Editing a nanobody against a CASTOR ACT domain-containing protein

The starting design is a 122-residue nanobody modelled on a CASTOR ACT domain-containing protein, possibly just one domain of it. All structures and binding outcomes here are computed, with no affinity measurements behind them.

Target: MARMTLAVHSQLYSIHSFSPDASIAAEIFQQDMFFVGKTKDELSVVVPAELNLDSLEEESNWRCIEVIGPLGFSMTGILASVSGALADADISIFAISTFDTDYILVKRDKLSKAIIALKKKNYQITEY

Starting design: QVQLAESGGGLVQAGGSLRLSCAASGRTFSIYFMGWFRQAPGKERDFVAGIFINLELIYYADSVKGRFTITRDNYKNTLYLQMDSLKPEDTAVYYCKGQVSRAGSPGMLAVWGQGTLVTVSS

Modelled complex:
């Protein structure tokens, strides 16, 4: 019933992969927007596309769809719903979950299709 | 909005120690990343150390690794930098930076403190 607002970021992002023990380049920490994810096998870093990094692998041309919600709540039910709508539309995602919200990355050339699919599921879409 | 306030700077002899504090205040925010940067006269602002709060991932610049330690207090809104074995090269204005999320607002906001001066005499 209640519809969440999703904000589409205007920026392009790149996803970089490093070894799990890699140091993070200092210029990453100077960015206004960055995310990290760490497993025993990998350190992933998401940064604006303008930033060039010496990573093991890079995936470019991502756009971000952010779940807008109150701080301090779990958004796992919302992520499942958003991810399901995009999966039904054959859109691959990269999900970033923080304590407060979820960020869903889609390829730039899939963004219009993603927005259509999410609007059909009664999500409100705003630009950021 | 969200404000960061540094304290603890001062004059210290080489080999000495200082502890810097950065207190975050404001309404309805969450901190994703919090870190220390420094700027020596005529130089660019350099990363020193930082923490991804809920991931509990801590990173240090190579120049301070083993000498500086990041900690947080019980309140989760104050970051400390323990600086040991200080060198004249550590002389700089030290800035605190936070990457914060605000309730109901998209994106993260980078917030900087005003800085605190650390002088290490030889």
């Amino acid at each position: 019933m209640a519809r969440m607002t999703l904000a589409v970021h205007s920026q392009l992002y790149s996803i970089h992969s490093f070894s799990p023990d890699a140091s993070i380049a200092a210029e990453i920490f100077q960015q206004d927007m960055f995310f990290v994810g760490k497993t025993k096998d990998e350190l992933s870093v998401v940064v604006p596309a303008e930033l060039n990094l010496d990573s093991l692998e890079e995936e470019s041309n991502w756009r971000c769809i952010e779940v807008i919600g109150p701080l301090g709540f779990s958004m796992t039910g919302i992520l499942a719903s958003v991810s399901g709508a995009l999966a039904d539309a054959d859109i691959s995602i990269f999900a970033i979950s923080t304590f407060d919200t979820d960020y869903i990355l889609v390829k730039r050339d899939k963004l219009s299709k993603a927005i259509i699919a999410l609007k059909k599921k009664n999500y409100q879409i705003t630009e950021y | 909005q969200v404000q960061l306030a540094e304290s603890g700077g001062g004059l210290v002899q080489a080999g000495g120690s200082l502890r810097l504090s950065c207190a975050a205040s404001g309404r309805t925010f969450s901190i994703y990343f919090m870190g220390w940067f420094r700027q020596a006269p005529g130089k660019e602002r350099d990363f020193v150390a930082g923490i991804f709060i809920n991931l509990e991932l801590i990173y240090y610049a190579d120049s301070v690794k083993g000498r500086f330690t990041i900690t947080r207090d019980n309140y989760k809104n104050t970051l400390y930098l323990q600086m040991d074995s200080l060198k004249p090269e550590d002389t700089a204005v030290y800035y605190c930076k936070g990457q914060v999320s605000r309730a109901g607002s998209p994106g993260m906001l980078a917030v900087w403190g005003q800085g605190t001066l650390v002088t290490v005499s030889s």

Residues are numbered sequentially along each chain, without an antibody numbering scheme. The binder's F33, F37, F47, F52 and Y59 gather around the target's helical F29, and F33 and F52 also reach target F34. In CDR1, Y32 lies against the target strand carrying F35 and V36, while S30 hydrogen-bonds to target D100. CDR3 binds the backbone of target F29, Q31 and D32 through K97 and Q99, then extends to target E66, I68 and Y128. Each round edits the reference, meaning the best design so far, and is compared with it.

Round 1 combines F33D in CDR1 with R102H in CDR3. F33 packs against target F29 and F34, while R102 has no lasting contact. The pair is strongly disfavored by the calculation, and no reliable pose emerges. Burying a carboxylate against two phenyl rings is the likelier cost, though the edits are not separated.

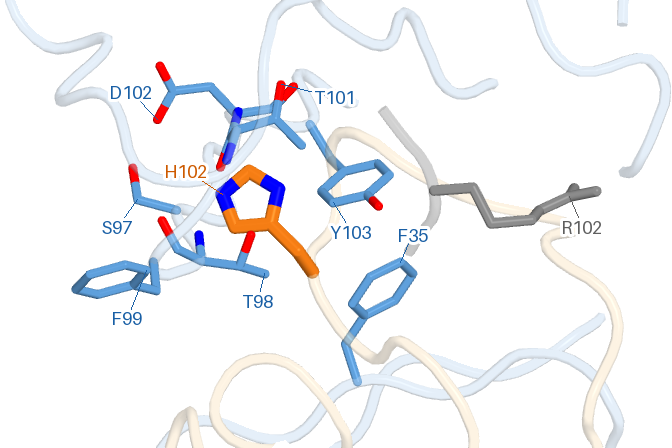
R102H laid onto the reference pose near target T98, F99 and Y103, with the old side chain gray, the new one orange and target residues blue. Here and below, any dashes link polar atoms that lie close in one sampled model; only those that persist from model to model count as bonds in the text.

Round 2 tries F33E with L57W. F33 again starts between target F29 and F34, and L57 in CDR2 rests on target K38. The result is predicted to be highly deleterious, with the binder's placement left uncertain. Glutamate is longer than aspartate but still brings charge to a nonpolar patch, and the bulky tryptophan may add crowding.

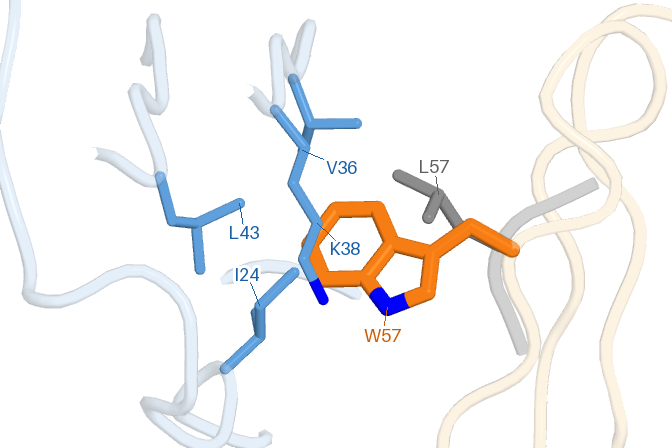
L57W laid onto the reference pose beside target V36, K38 and L43.

Round 3 makes the single edit G107V in CDR3, where the glycine backbone hydrogen-bonds to target E66. This is expected to hurt badly, and the model finds no convincing pose. Glycine takes little room and permits backbone angles that are difficult for a branched valine, so the loop may need either property to approach E66.

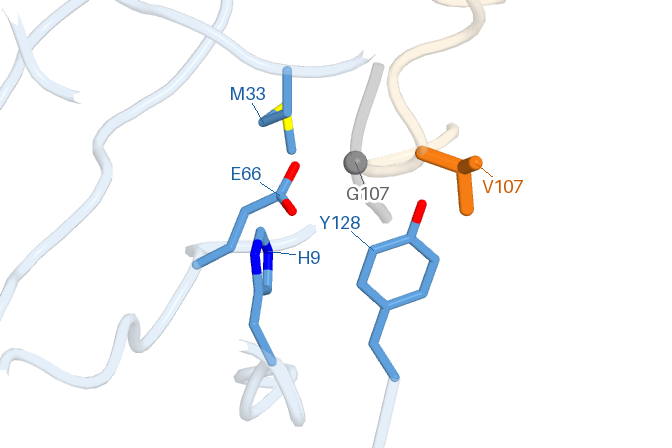
G107V laid onto the reference pose among target H9, M33, E66 and Y128.

Round 4 pairs F52S with P106I. F52 in CDR2 covers target F29, F34 and V36, and P106 in CDR3 sits against target A7, I68 and Y128. The calculation heavily disfavors the variant and cannot place it with confidence. Serine would leave a hydrophobic gap and isoleucine would loosen the loop, so either could be responsible.

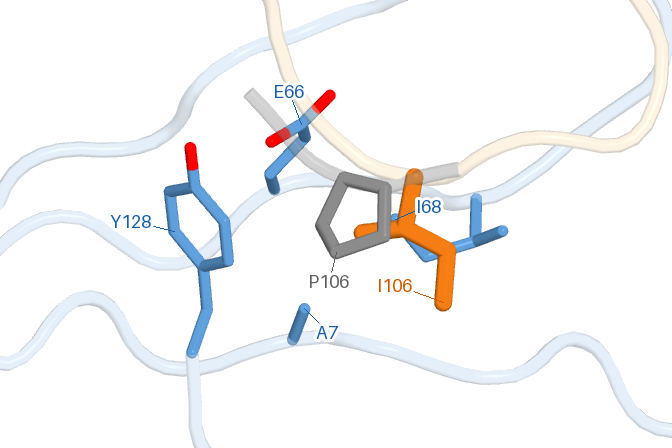
P106I laid onto the reference pose next to target A7, I68 and Y128.

Round 5 tests S101P, at a CDR3 serine that only grazes target D100. The edit is predicted to be beneficial and becomes part of the reference. The proline brushes target T98 and Y103, and the binder's own F29 takes over from N54 in packing on target F99. With so little direct contact, the gain may come from proline holding CDR3 in a suitable shape.

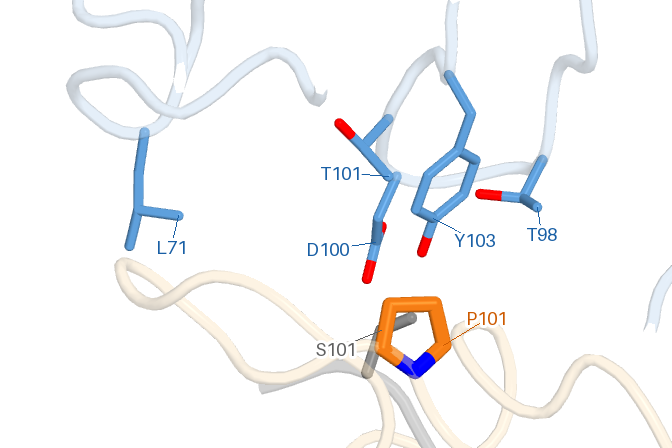
S101P with target T98, D100 and Y103.

Round 6 brings together Y32V and K97L. Y32 packs against target F35 and T98 and hydrogen-bonds to the V36 backbone, while K97 in CDR3 starts out bonded to the backbone of target F29 and Q31. The combination is expected to hurt severely, and it yields no trustworthy pose. Neither new side chain can donate a hydrogen bond, which plausibly removes two anchors at once.

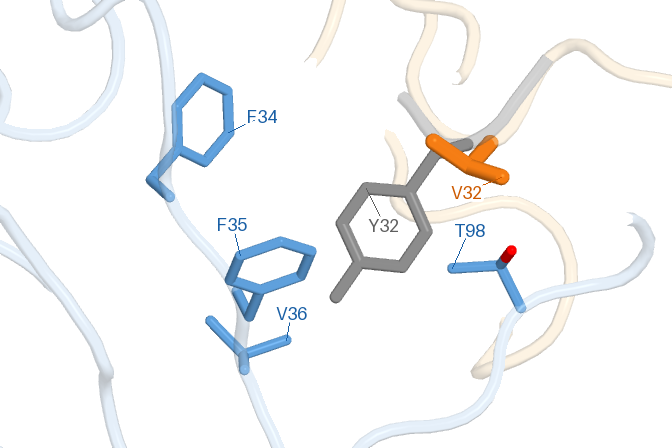
Y32V laid onto the reference pose by target F35, V36 and T98.

Round 7 makes L57Y alone, replacing the leucine that rests on target K38. The change is disfavored by the calculation. Yet the tyrosine reaches target V36 and L43 as well as K38, and binder Y59 gains a hydrogen bond to the backbone of target I24. These added contacts do not explain the loss, although both aromatic replacements tried here occur in poorer designs.

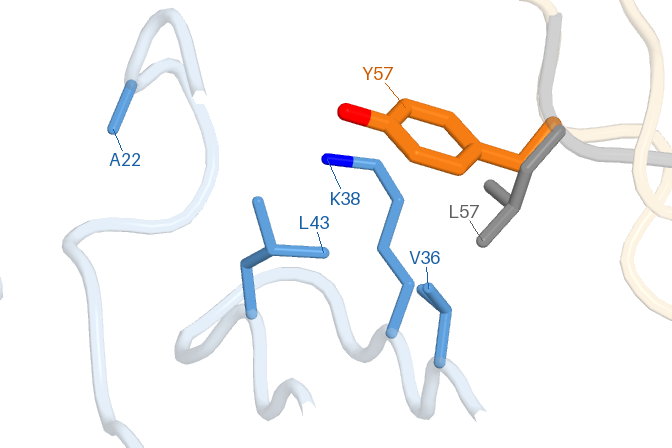
L57Y alongside target V36, K38 and L43.

Round 8 applies S105A and G107E in CDR3. S105 lightly touches target E66 and I68, and G107 supplies the backbone bond to E66. Together they are predicted to be very deleterious, leaving the pose unresolved. Given the valine result, losing glycine is the main suspect, and a new negative charge beside E66 could compound it.

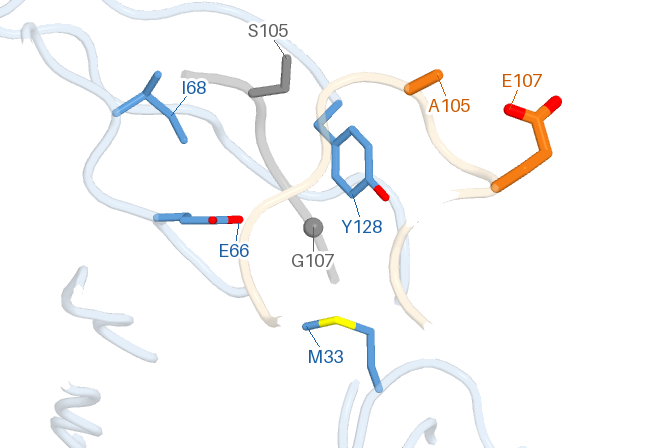
G107E and S105A laid onto the reference pose near target M33, E66 and I68.

Round 9 couples F33A with G107E, changing both the ring against target F29 and F34 and the glycine bonded to target E66. This variant is strongly disfavored by the calculation, again without a dependable pose. Alanine adds no charge but would leave the aromatic patch underfilled. Its own cost remains unknown, since the loss of G107 could be enough.

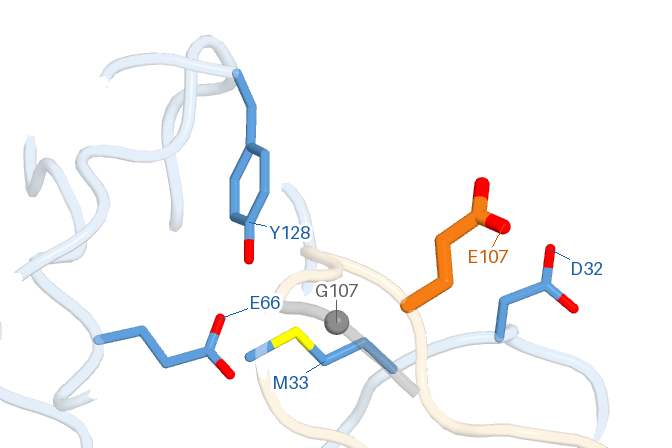
G107E with target D32, M33, E66 and Y128.

Round 10 tries S105K, at the serine that skims target E66 and I68. It is predicted to be about neutral, so the reference stays. The lysine skims the same two residues and forms no salt bridge with E66. This side chain probably points mostly toward solvent, where added length and charge matter little.

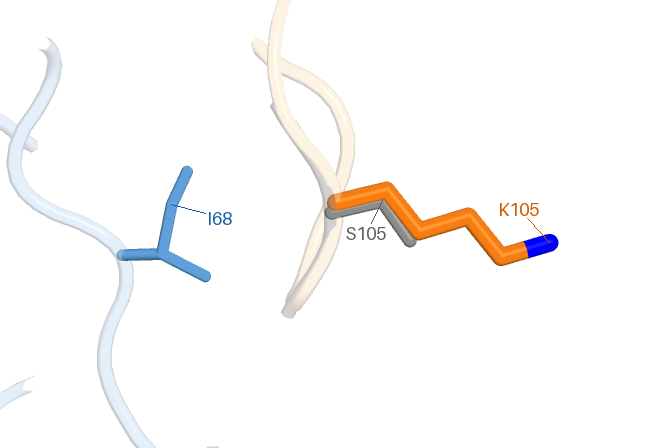
S105K near target I68.

Round 11 introduces F52W and L55F in CDR2. F52 contacts target F29, F34 and V36, and L55 also leans on V36. The edits are expected to hurt greatly, and no clear binding pose remains. Enlarging two neighbors that share V36 may overfill the space, though neither is tested alone.

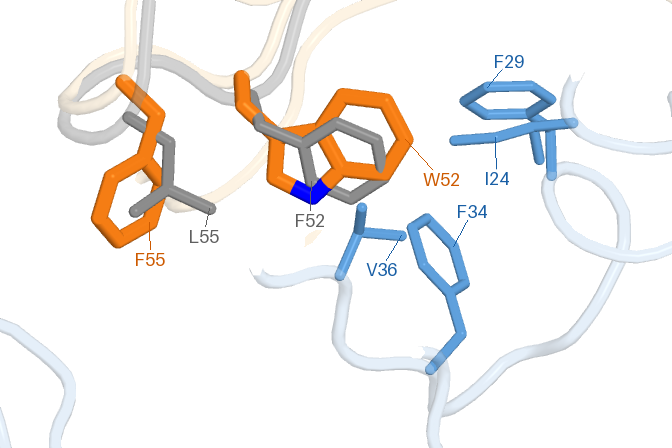
F52W and L55F with target F29, F34 and V36.

Round 12 joins R27H in CDR1 to Y59F in CDR2. R27 forms a salt bridge with target D100, and Y59 packs against target I24 and F29. The pair is favored by the calculation, and both edits carry forward. H27 makes no persistent contact, F59 keeps the old packing and adds target L43, and framework K65 gains a hydrogen bond to target S23. Dropping the hydroxyl may let the ring settle into this nonpolar patch. The salt bridge appears dispensable, but the credit belongs to the pair.

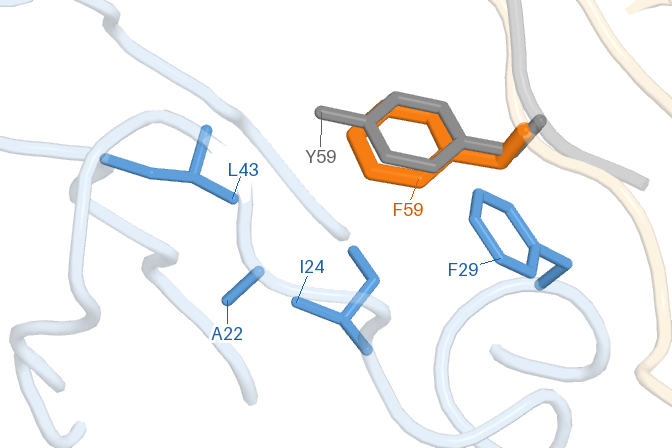
Y59F among target I24, F29 and L43.

Round 13 combines the reversion F59Y with G107V. F59 lies against target I24, F29 and L43, and G107 bonds to target E66. The outcome is predicted to be sharply deleterious, with no credible pose. G107V did the same alone, so this says little about the hydroxyl at position 59.

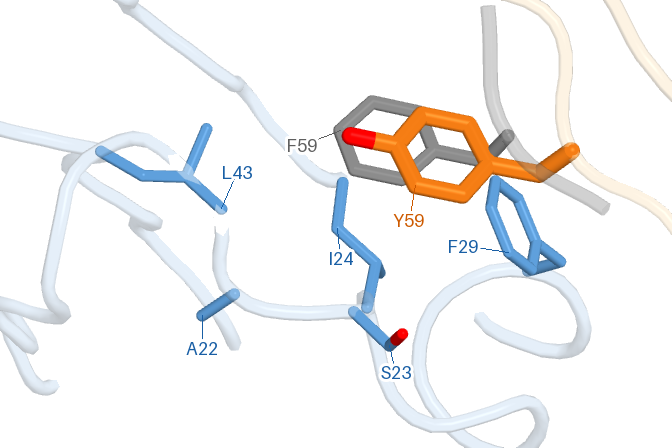
F59Y with target I24, F29 and L43.

Round 14 tests Y32D with N54F. Y32 holds target F35, T98 and the V36 backbone, whereas N54 in CDR2 now only brushes target F99. The calculation disfavors the pair by a wide margin. Binder D32 has no stable contact, while F54 packs against F99. Binder Q99 shifts its backbone partner from target D32 to F34, and P101 meets target D100. The new packing apparently cannot replace a tyrosine that supplies both a ring and a hydrogen bond.

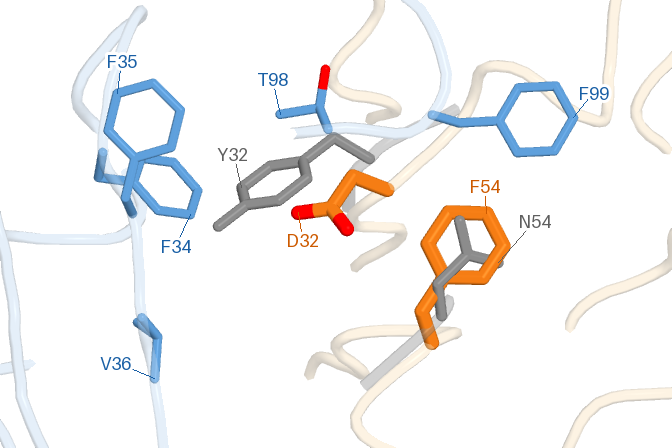
Y32D and N54F with target F35, V36, T98 and F99.

Round 15 makes F29V and F33I in the binder's CDR1. Its F29 packs against target F99, and F33 against target F29 and F34. This is expected to hurt a great deal, and the complex has no settled pose. Both replacements are hydrophobic, so the size and flat shape of at least one ring probably matter.

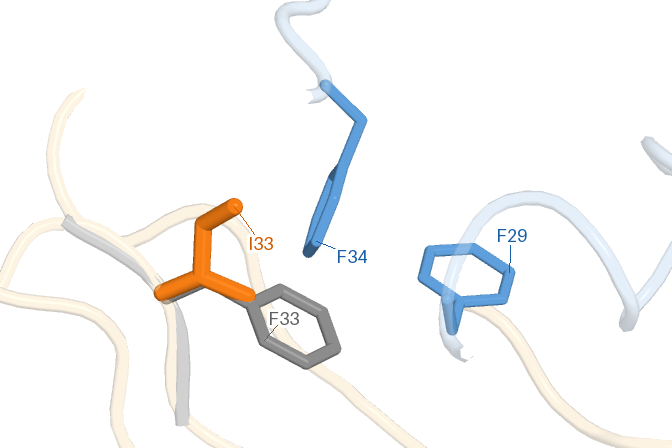
F33I laid onto the reference pose against target F29 and F34.

Round 16 pairs A103R with S105W in CDR3. A103 has no regular contact, and S105 just reaches target E66 and I68. The pair is predicted to be beneficial and enters the reference. R103 packs against target D100, P101 now packs against target T98, and W105 remains only lightly engaged. Arginine suits an acidic neighbor, although no salt bridge is seen, and tryptophan could be helping indirectly through loop shape. The two contributions cannot be separated.

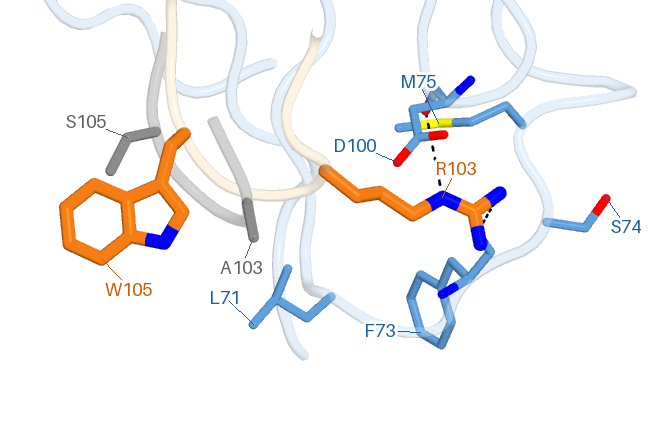
A103R and S105W near target L71, F73 and D100.

Round 17 tries L55F with the reversion P101S. L55 rests on target V36, and P101 on target T98. The variant is strongly disfavored by the calculation. F55 scarcely reaches V36, and R103 loses target D100. S101 hydrogen-bonds to D100 and K97 gains bonds to the backbone of target Q30 and Q31, but these do not compensate. A looser CDR3 would fit round 5, and a poorly seated F55 would fit round 11.

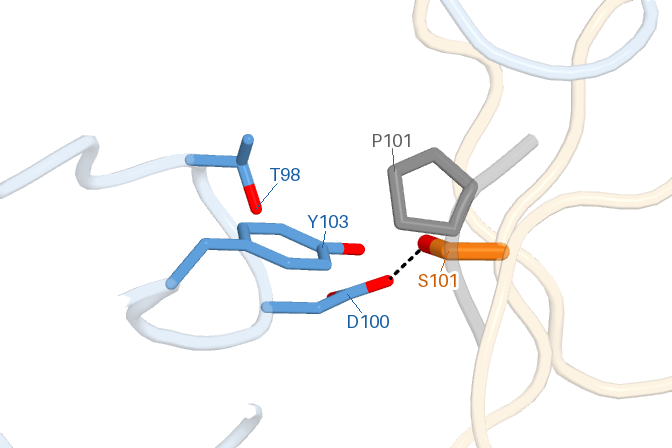
P101S with target T98, D100 and Y103.

The best design overall is the reference from round 16, carrying R27H, Y59F, S101P, A103R and S105W. It is predicted to bind far better than the start, with a confidently modelled interface.

Final design: QVQLAESGGGLVQAGGSLRLSCAASGHTFSIYFMGWFRQAPGKERDFVAGIFINLELIFYADSVKGRFTITRDNYKNTLYLQMDSLKPEDTAVYYCKGQVPRRGWPGMLAVWGQGTLVTVSS

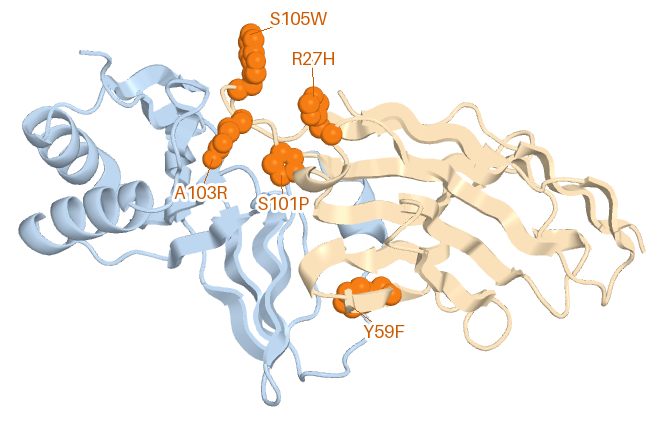
The whole final complex, with the target pale blue, the binder pale orange and side chains that differ from the start as orange spheres.

For this target, the predictions favor an aromatic cover over its F29 and F34, built from binder F33 and F52 and extended around F29 by F37, F47 and F59. They favor keeping Y32 for its ring and its hydrogen bond along the target's F35 and V36 strand, and leucines at 55 and 57 beside target V36 and K38. Binder K97 and Q99 provide polar links to target backbone. In CDR3, the clearest single-edit evidence supports proline at 101 and glycine at 107, the latter next to P106, which packs against target I68 and Y128. Arginine at 103 near target D100 is favored together with tryptophan at 105, a position that also accepts lysine.

The predictions argue against replacing G107 or placing large aromatics at 57. With less certainty, because the edits came in pairs, they also argue against shrinking or charging Y32 and F33, resizing F52, enlarging L55, or making K97 nonpolar. The modelled gains come from edits around the existing core that leave its anchors intact, and added contacts alone do not guarantee one.